# Substitutions in a minibinder against a PNKP phosphatase domain

The target was a polynucleotide kinase PNKP phosphatase domain-containing protein from Eubacteriales: MQKFMEKIKQISKENEKIAIFVDMDGTIAVYNVYQDESVSKKMEDEYLKVEPVNYVINVLKQLDKLENIDIYILTLSRTLKITEQKKEWLRKNLPFVKENNWIIITKEINEYSKENRDIVKAEKMKEKCNAYNKLILLDDDHKILKETQKMLGDCGRVFHISSILV

The starting binder had 81 residues: KIKKILKAKLGLDIEGKLTEETAITEAKWDFEMLLAFLKSKLNSSINTSDEFREKVYKEIEKAVKKALKNKKDYVEIEIEV

Structure prediction before any mutation:
Amino acid sequence: MQKFMEKIKQISKENEKIAIFVDMDGTIAVYNVYQDESVSKKMEDEYLKVEPVNYVINVLKQLDKLENIDIYILTLSRTLKITEQKKEWLRKNLPFVKENNWIIITKEINEYSKENRDIVKAEKMKEKCNAYNKLILLDDDHKILKETQKMLGDCGRVFHISSILV
Amino acid sequence: KIKKILKAKLGLDIEGKLTEETAITEAKWDFEMLLAFLKSKLNSSINTSDEFREKVYKEIEKAVKKALKNKKDYVEIEIEV
């Protein structure tokens, strides 16, 4: 199996300018969306206490050093309160990612709905098509990954974040 | 010792990119995220040894292979942390 960094470097050589969009929950932030609803519900109000996934963040730091790669954060947020906490979390844990590159899509202010939840990230990525030759998504959500690959076609590439381990 | 259920969703419909090896790696990610969460949020000393991880990895491999054979899109594994 070709290692993740080798795949990214190959894409980087084949494309003049690349955007990498990175999910937060379950990707760079330790968040238990699968295990225990009582713990998950408690954490809804305490996002600032969520632990970073340092291994992933360190890989992103290395990718940021490549001149033709821009790193974006692309995440869904249920409420404005969580959105503001995610911003503070990013200032603390990913200061190397420009604030202009934070894309936090907030349900409470109708930026997405249950019906378009699985495609809204791809729609946001498409807004960057004129600036980039390749749009890459790192995410842990299989439905979002599937729909994004479908919508972006040859312009897009998706990776489940576990690809970073190889 | 604390017993927890690892529930890992499998991307069985991802075109041309999902192999048995990839599905296993994705489930291992979910396991590592569960361990990191438990270590950070529970005031207890949980087992994070390489021996324990390797044992759970073997259970994950077996469970994922069975799930893929039966065309299921998830696995559930009881682990004792």

The binder's first helix lay across the site. Its Glu26 hydrogen-bonded to target His142 and rested against His160, while its Trp29 sat among target Val56, Ile161, Ser162 and Leu165. Further along, binder Met33, Ala36 and Phe37 gathered around target Val30.

All structures and binding changes here were computed, not measured. Each candidate was compared with its template, the best design up to that point.

## Candidate 1: L34H

L34H was predicted to bind far better. This helix position traded contact with target Gln35 for Val33 and Tyr34, perhaps because a flat, polar ring suited that surface. Binder Met33 also gained target Tyr31 and Val33, and binder Thr25 reached target Leu165, although binder Trp29 lost its hydrogen bond to the target Gly26 backbone. The candidate became the template.

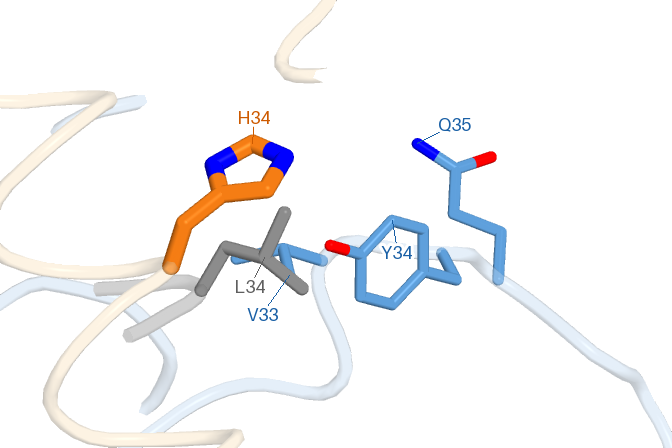
L34H with target Val33, Tyr34 and Gln35, showing the old side chain in gray, the new in orange and the target in blue. Dashes in these pictures mark polar contacts in a single prediction; a bond that most other predictions lack is treated as absent in the text.

## Candidate 2: E21N, E26D, K41R

Together, the helix substitutions E21N, E26D and K41R were expected to hurt greatly. Binder Asn21 lost target Met1, and binder Arg41 found no lasting partner. The binder's shorter Asp26 hydrogen-bonded to target His142 and His160 but stopped packing against the latter, suggesting that added hydrogen bonds need not compensate for lost packing. The template stood.

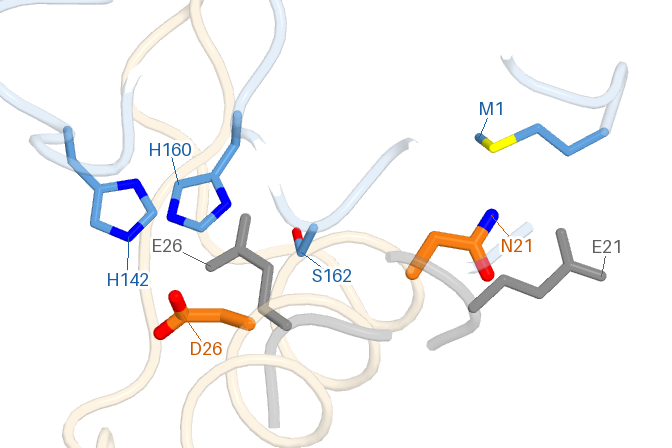
E26D and E21N with target Met1, His142, His160 and Ser162.

## Candidate 3: D13F, I14T, E26D

With D13F, I14T and E26D, the design was predicted to bind far worse and was dropped. Binder loop residue Ile14 had touched target Leu145 and Val158, hydrophobic partners that threonine may suit poorly. The candidate could not be placed reliably, so the cause remained uncertain.

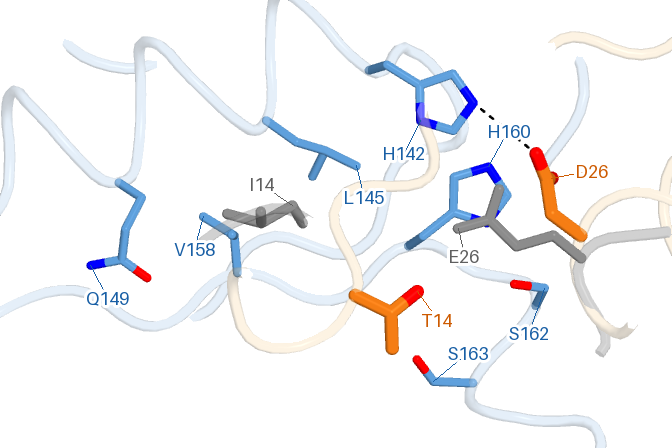
E26D and I14T with target His142, Leu145, Val158 and His160.

## Candidate 4: G11Y, H34M, A36I

G11Y, H34M and A36I were jointly expected to help. In the binder, loop residue Tyr11 settled against target His142, which glycine had only grazed, and Met34 kept target Val33 but not Tyr34. The binder's larger Ile36 reached beyond target Val30 to Glu51 and Val53. Fuller packing plausibly contributed, though no substitution was isolated. All three were carried forward.

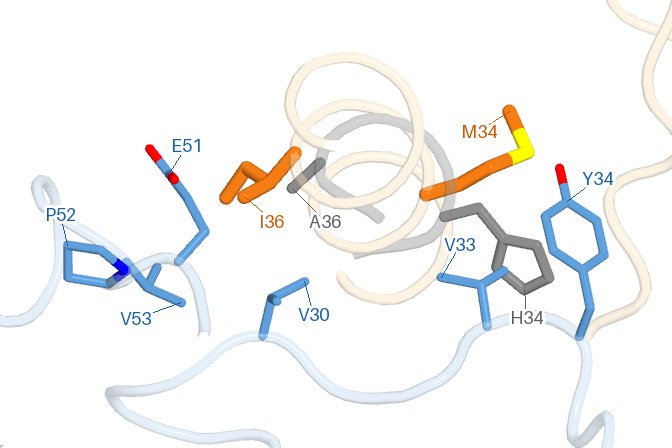
A36I and H34M with target Val30, Val33, Tyr34, Glu51 and Val53.

## Candidate 5: K4V, E21I, I36F, S40D

Much worse binding was predicted for K4V, E21I, I36F and S40D, and none was kept. No dependable binding arrangement emerged. Binder Ile36 and Ser40 had both touched target Glu51, so phenylalanine may have crowded that spot while aspartate brought a repelling charge.

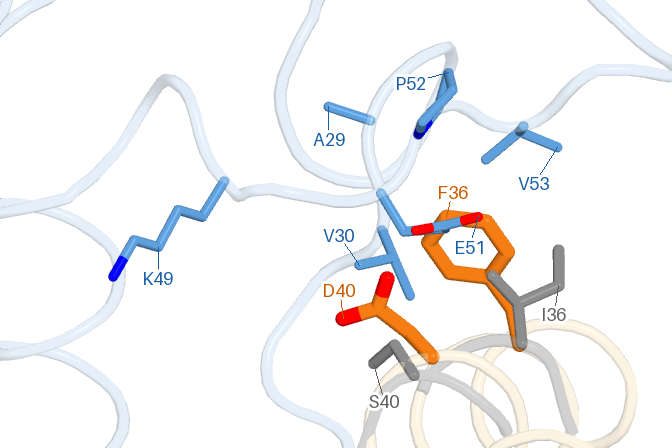
I36F and S40D overlaid on the template's pose, with target Val30, Glu51 and Val53.

## Candidate 6: L12I, E26Q, K28E, F37Y

Combining L12I, E26Q, K28E and F37Y was expected to hurt badly. Binder Gln26, glutamate's neutral counterpart, lost the hydrogen bond to target His142 and only brushed that region. Binder Tyr37 gained target Val30 but gave up Asn32, Val33 and Met43. The template was unchanged.

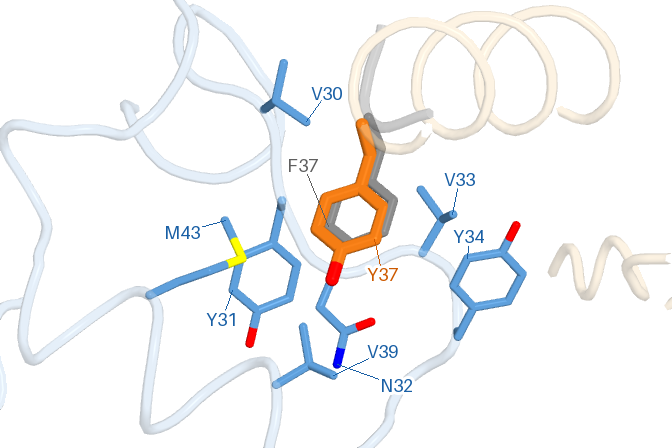
F37Y with target Val30, Asn32, Tyr34, Val39 and Met43.

## Candidate 7: Y11I, L12V, E21Y, E26G

The candidate carrying Y11I, L12V, E21Y and E26G was predicted to bind far worse and was set aside. Binder Tyr21 still met target Met1, but binder positions 11, 12 and 26 all let go of target His142. Losing both the packing and the hydrogen bond there offered a likely explanation.

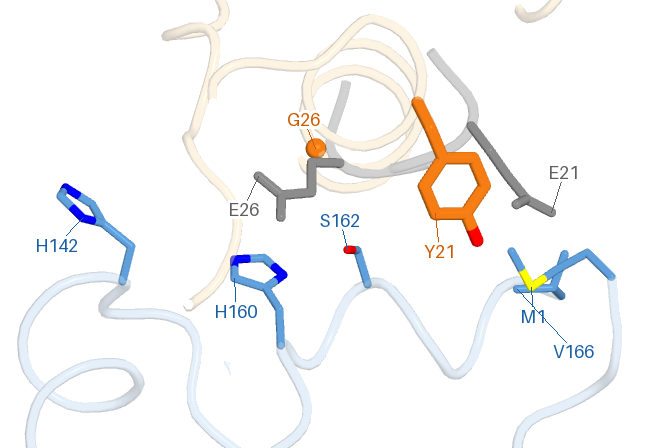
E26G and E21Y with target Met1, His142, His160 and Ser162.

## Candidate 8: K4L, Y11F, L12I, W29V

K4L, Y11F, L12I and W29V were expected to hurt severely and were discarded. Valine probably could not fill the broad, mostly hydrophobic target patch that binder Trp29 had covered. The modelled complex was too uncertain to confirm this.

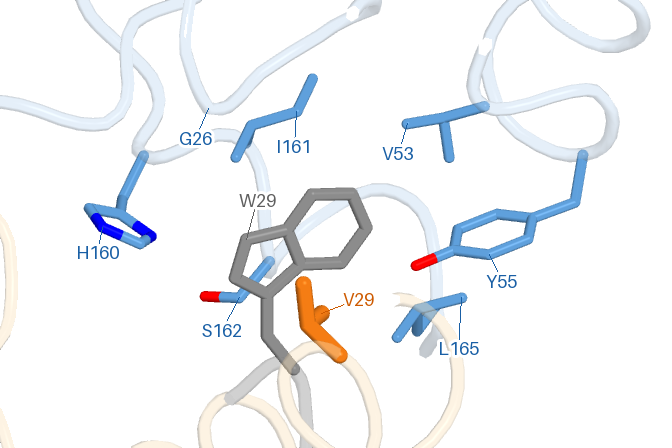
W29V with target Gly26, Ile161, Ser162 and Leu165.

## Candidate 9: D30K

On its own, D30K was predicted to bind worse. Asp30 on the binder helix had hydrogen-bonded to target Tyr31, whereas the longer, positive lysine merely skimmed target Gln35. Binder Phe37 also exchanged target Asn32 and Met43 for Val30. Either change might have mattered in this template, which was retained.

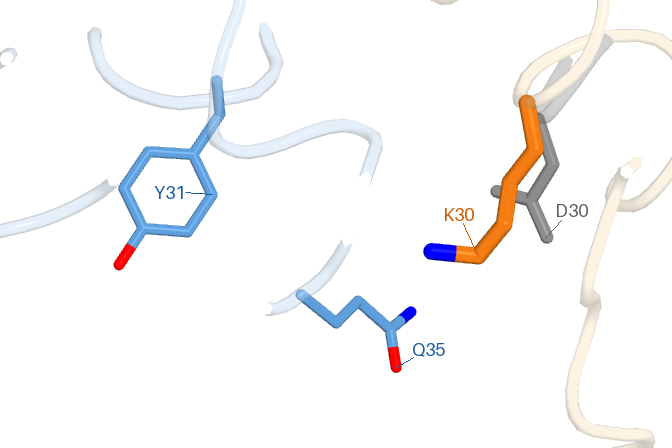
D30K with target Tyr31 and Gln35.

## Candidate 10: E26D, M33L, F37L

Far worse binding was predicted with E26D, M33L and F37L, so the template stayed. Binder Asp26 hydrogen-bonded to target His142 and His160, and binder position 33 moved from target Tyr31 and Val53 to Gly26 and Val30. Binder Leu37 kept only target Tyr34 from phenylalanine's wide footprint, so reduced packing may have contributed.

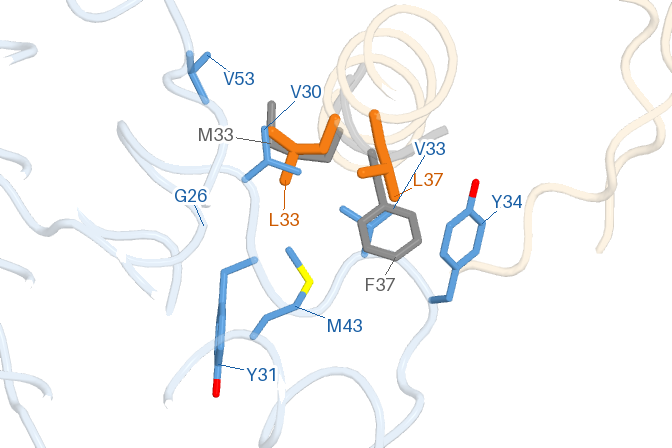
F37L and M33L with target Gly26, Val30, Tyr34 and Val53.

## Candidate 11: Y11Q, E26F, M34V, F37W

As a group, Y11Q, E26F, M34V and F37W were expected to hurt greatly and were not adopted. Binder Phe26 could not supply glutamate's hydrogen bond to target His142, and binder Trp37 added bulk. Without a trustworthy placement, neither explanation could be checked.

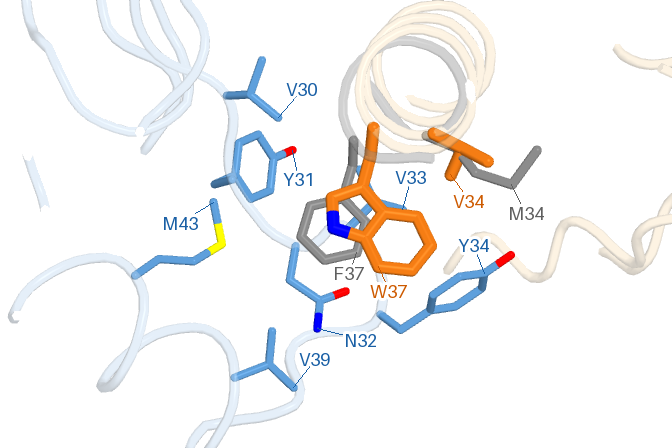
F37W and M34V with target Val33, Tyr34, Val39 and Met43.

## Candidate 12: E26K

The single substitution E26K was predicted to bind far worse and was rejected. Binder Lys26 still lay against target His160 but lost both packing and hydrogen bonding with His142. This suggested that the histidines preferred an acidic hydrogen-bond acceptor to a positively charged donor.

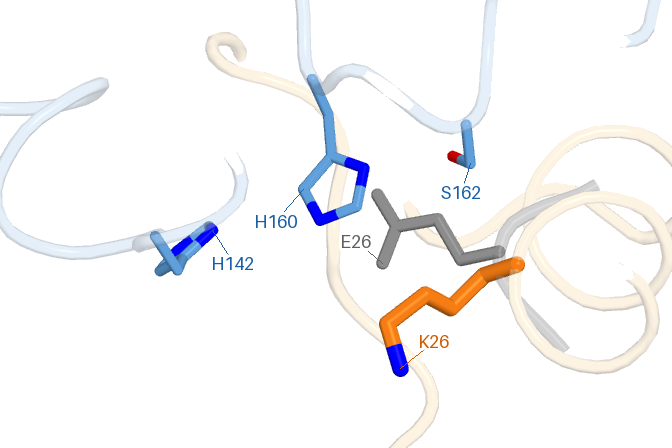
E26K with target His142, His160 and Ser162.

## Candidate 13: L12E, I14V, D30K, F37Y

Combining L12E, I14V, D30K and F37Y was expected to help, and all four entered the template. Binder Glu12 grazed target His142 as leucine had, while binder Val14 met target Leu145 instead of Gln149 and Val158. Binder Lys30 had no stable partner, and binder Tyr37 touched only target Val30. These contacts did not explain the gain. D30K had been unfavorable alone, so its cost was apparently outweighed or depended on context.

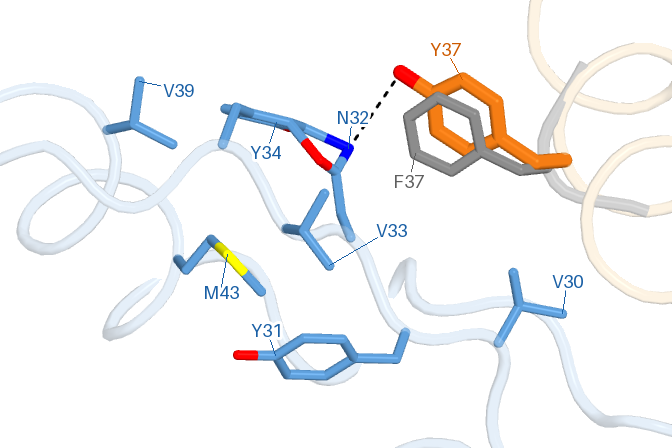
F37Y with target Val30, Asn32, Tyr34, Val39 and Met43.

## Candidate 14: E26N

E26N alone was expected to hurt badly. The binder's shorter, neutral Asn26 hydrogen-bonded to target His160 and Ser162 but abandoned His142. Even a new salt bridge between binder Glu12 and target Lys146 did not appear to compensate. The template kept its glutamate.

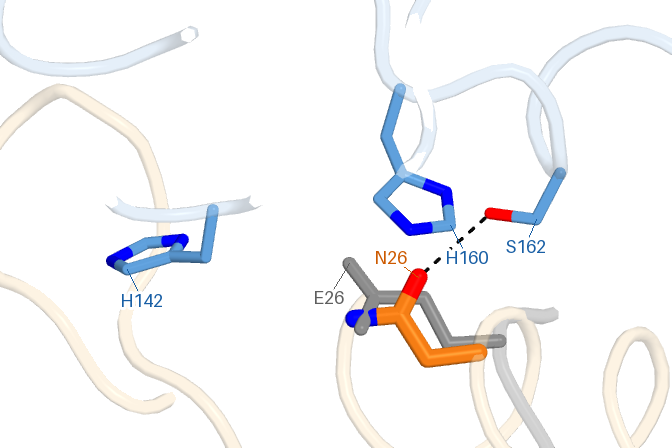
E26N with target His142, His160 and Ser162.

## Candidate 15: Y11G, T25A, K30Q, I36A

With Y11G, T25A, K30Q and I36A, the design was predicted to bind much worse and went no further. Binder Ala25 retained target Ser162, and binder position 30 stayed unengaged. However, binder Gly11 lost target His142 and binder Ala36 lost target Val53, consistent with larger side chains being useful at one or both positions.

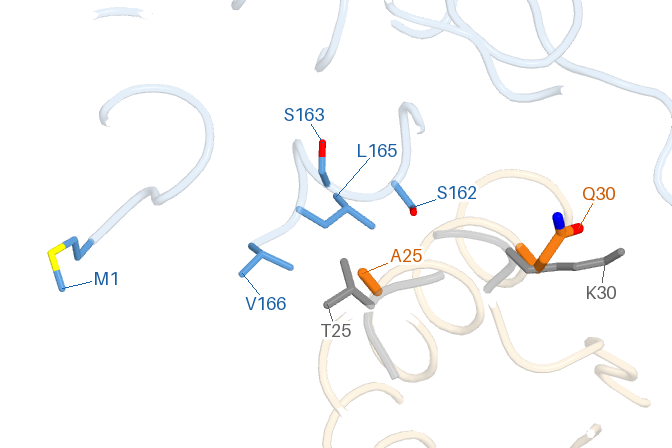
T25A and K30Q with target Met1, Ser162 and Leu165.

## Candidate 16: Y11W, E26Y, K28R, M33A

Y11W, E26Y, K28R and M33A were expected to hurt severely, leaving the template in place. Binder Trp11 and Tyr26 both lay against target His142, but the hydrogen bond was gone. The binder's small Ala33 touched target Val33 instead of Val53. Either loss could have contributed.

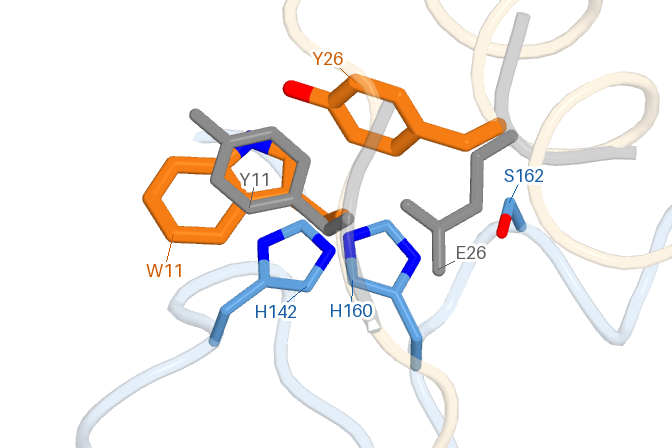
E26Y and Y11W with target His142, His160 and Ser162.

## Candidate 17: Y11K, E26Y, K28N, M33Y

Far worse binding was predicted for Y11K, E26Y, K28N and M33Y, which were not kept. The binder's position was unresolved, leaving its new contacts unknown. Replacing binder Tyr11 and Glu26, both partners of target His142, was one possible cause.

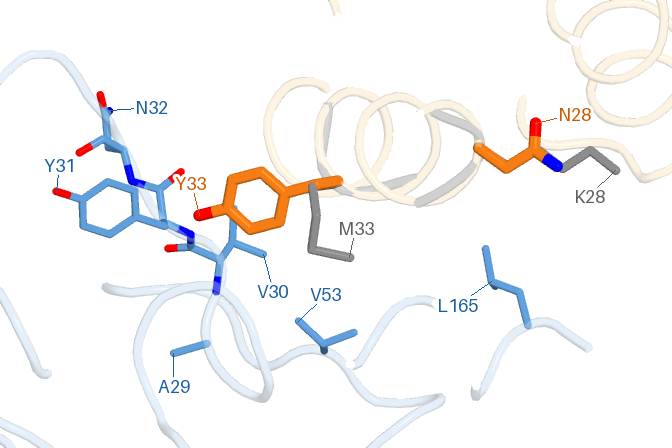
M33Y and K28N overlaid on the template's pose, with target Val30, Val53 and Leu165.

## The final design and the target's preferences

Candidate 13 was the best overall: KIKKILKAKLYEDVEGKLTEETAITEAKWKFEMMLIYLKSKLNSSINTSDEFREKVYKEIEKAVKKALKNKKDYVEIEIEV

It carried G11Y, L12E, I14V, D30K, L34M, A36I and F37Y. Its interface was modelled with confidence, and it was predicted to bind far better than the starting design.

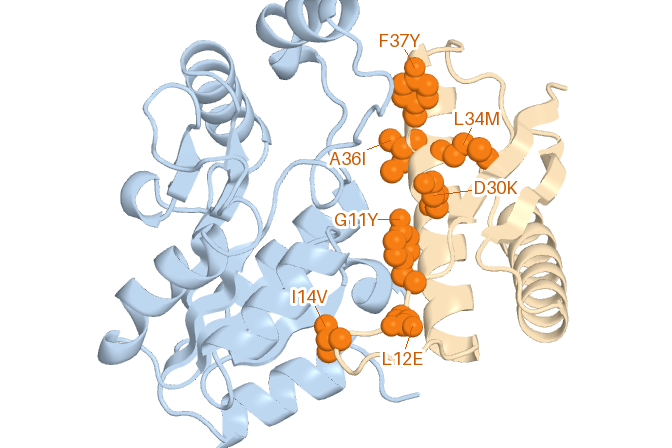
The final complex, with the target pale blue, the binder pale orange and side chains that differ from the start as orange spheres.

The predictions most clearly favored glutamate at binder position 26, hydrogen-bonded to target His142 and packed against His160. Lysine and asparagine were each highly unfavorable alone. Every other replacement, including aspartate, also fared poorly, though only in combinations. Both charge and reach probably mattered.

Elsewhere, the favored binder relied on packing: Trp29 against target Val56, Ile161, Ser162 and Leu165, and Met33, Ile36 and Tyr37 over the patch formed by target Val30 and Val53. Its loop placed aromatic Tyr11 on target His142 and hydrophobic Val14 on target Leu145. Binder Glu21, Thr25 and Ser40 met target Met1, Ser162 and Glu51, respectively. At binder position 34, histidine was strongly preferred to leucine, and methionine was compatible with further gains.

The predictions argued above all against replacing binder Glu26. More tentatively, since the substitutions came in groups, they disfavored shrinking binder Tyr11, Trp29, Met33 or Ile36, removing the ring at position 37, or placing a bulky ring and an acid beside target Glu51.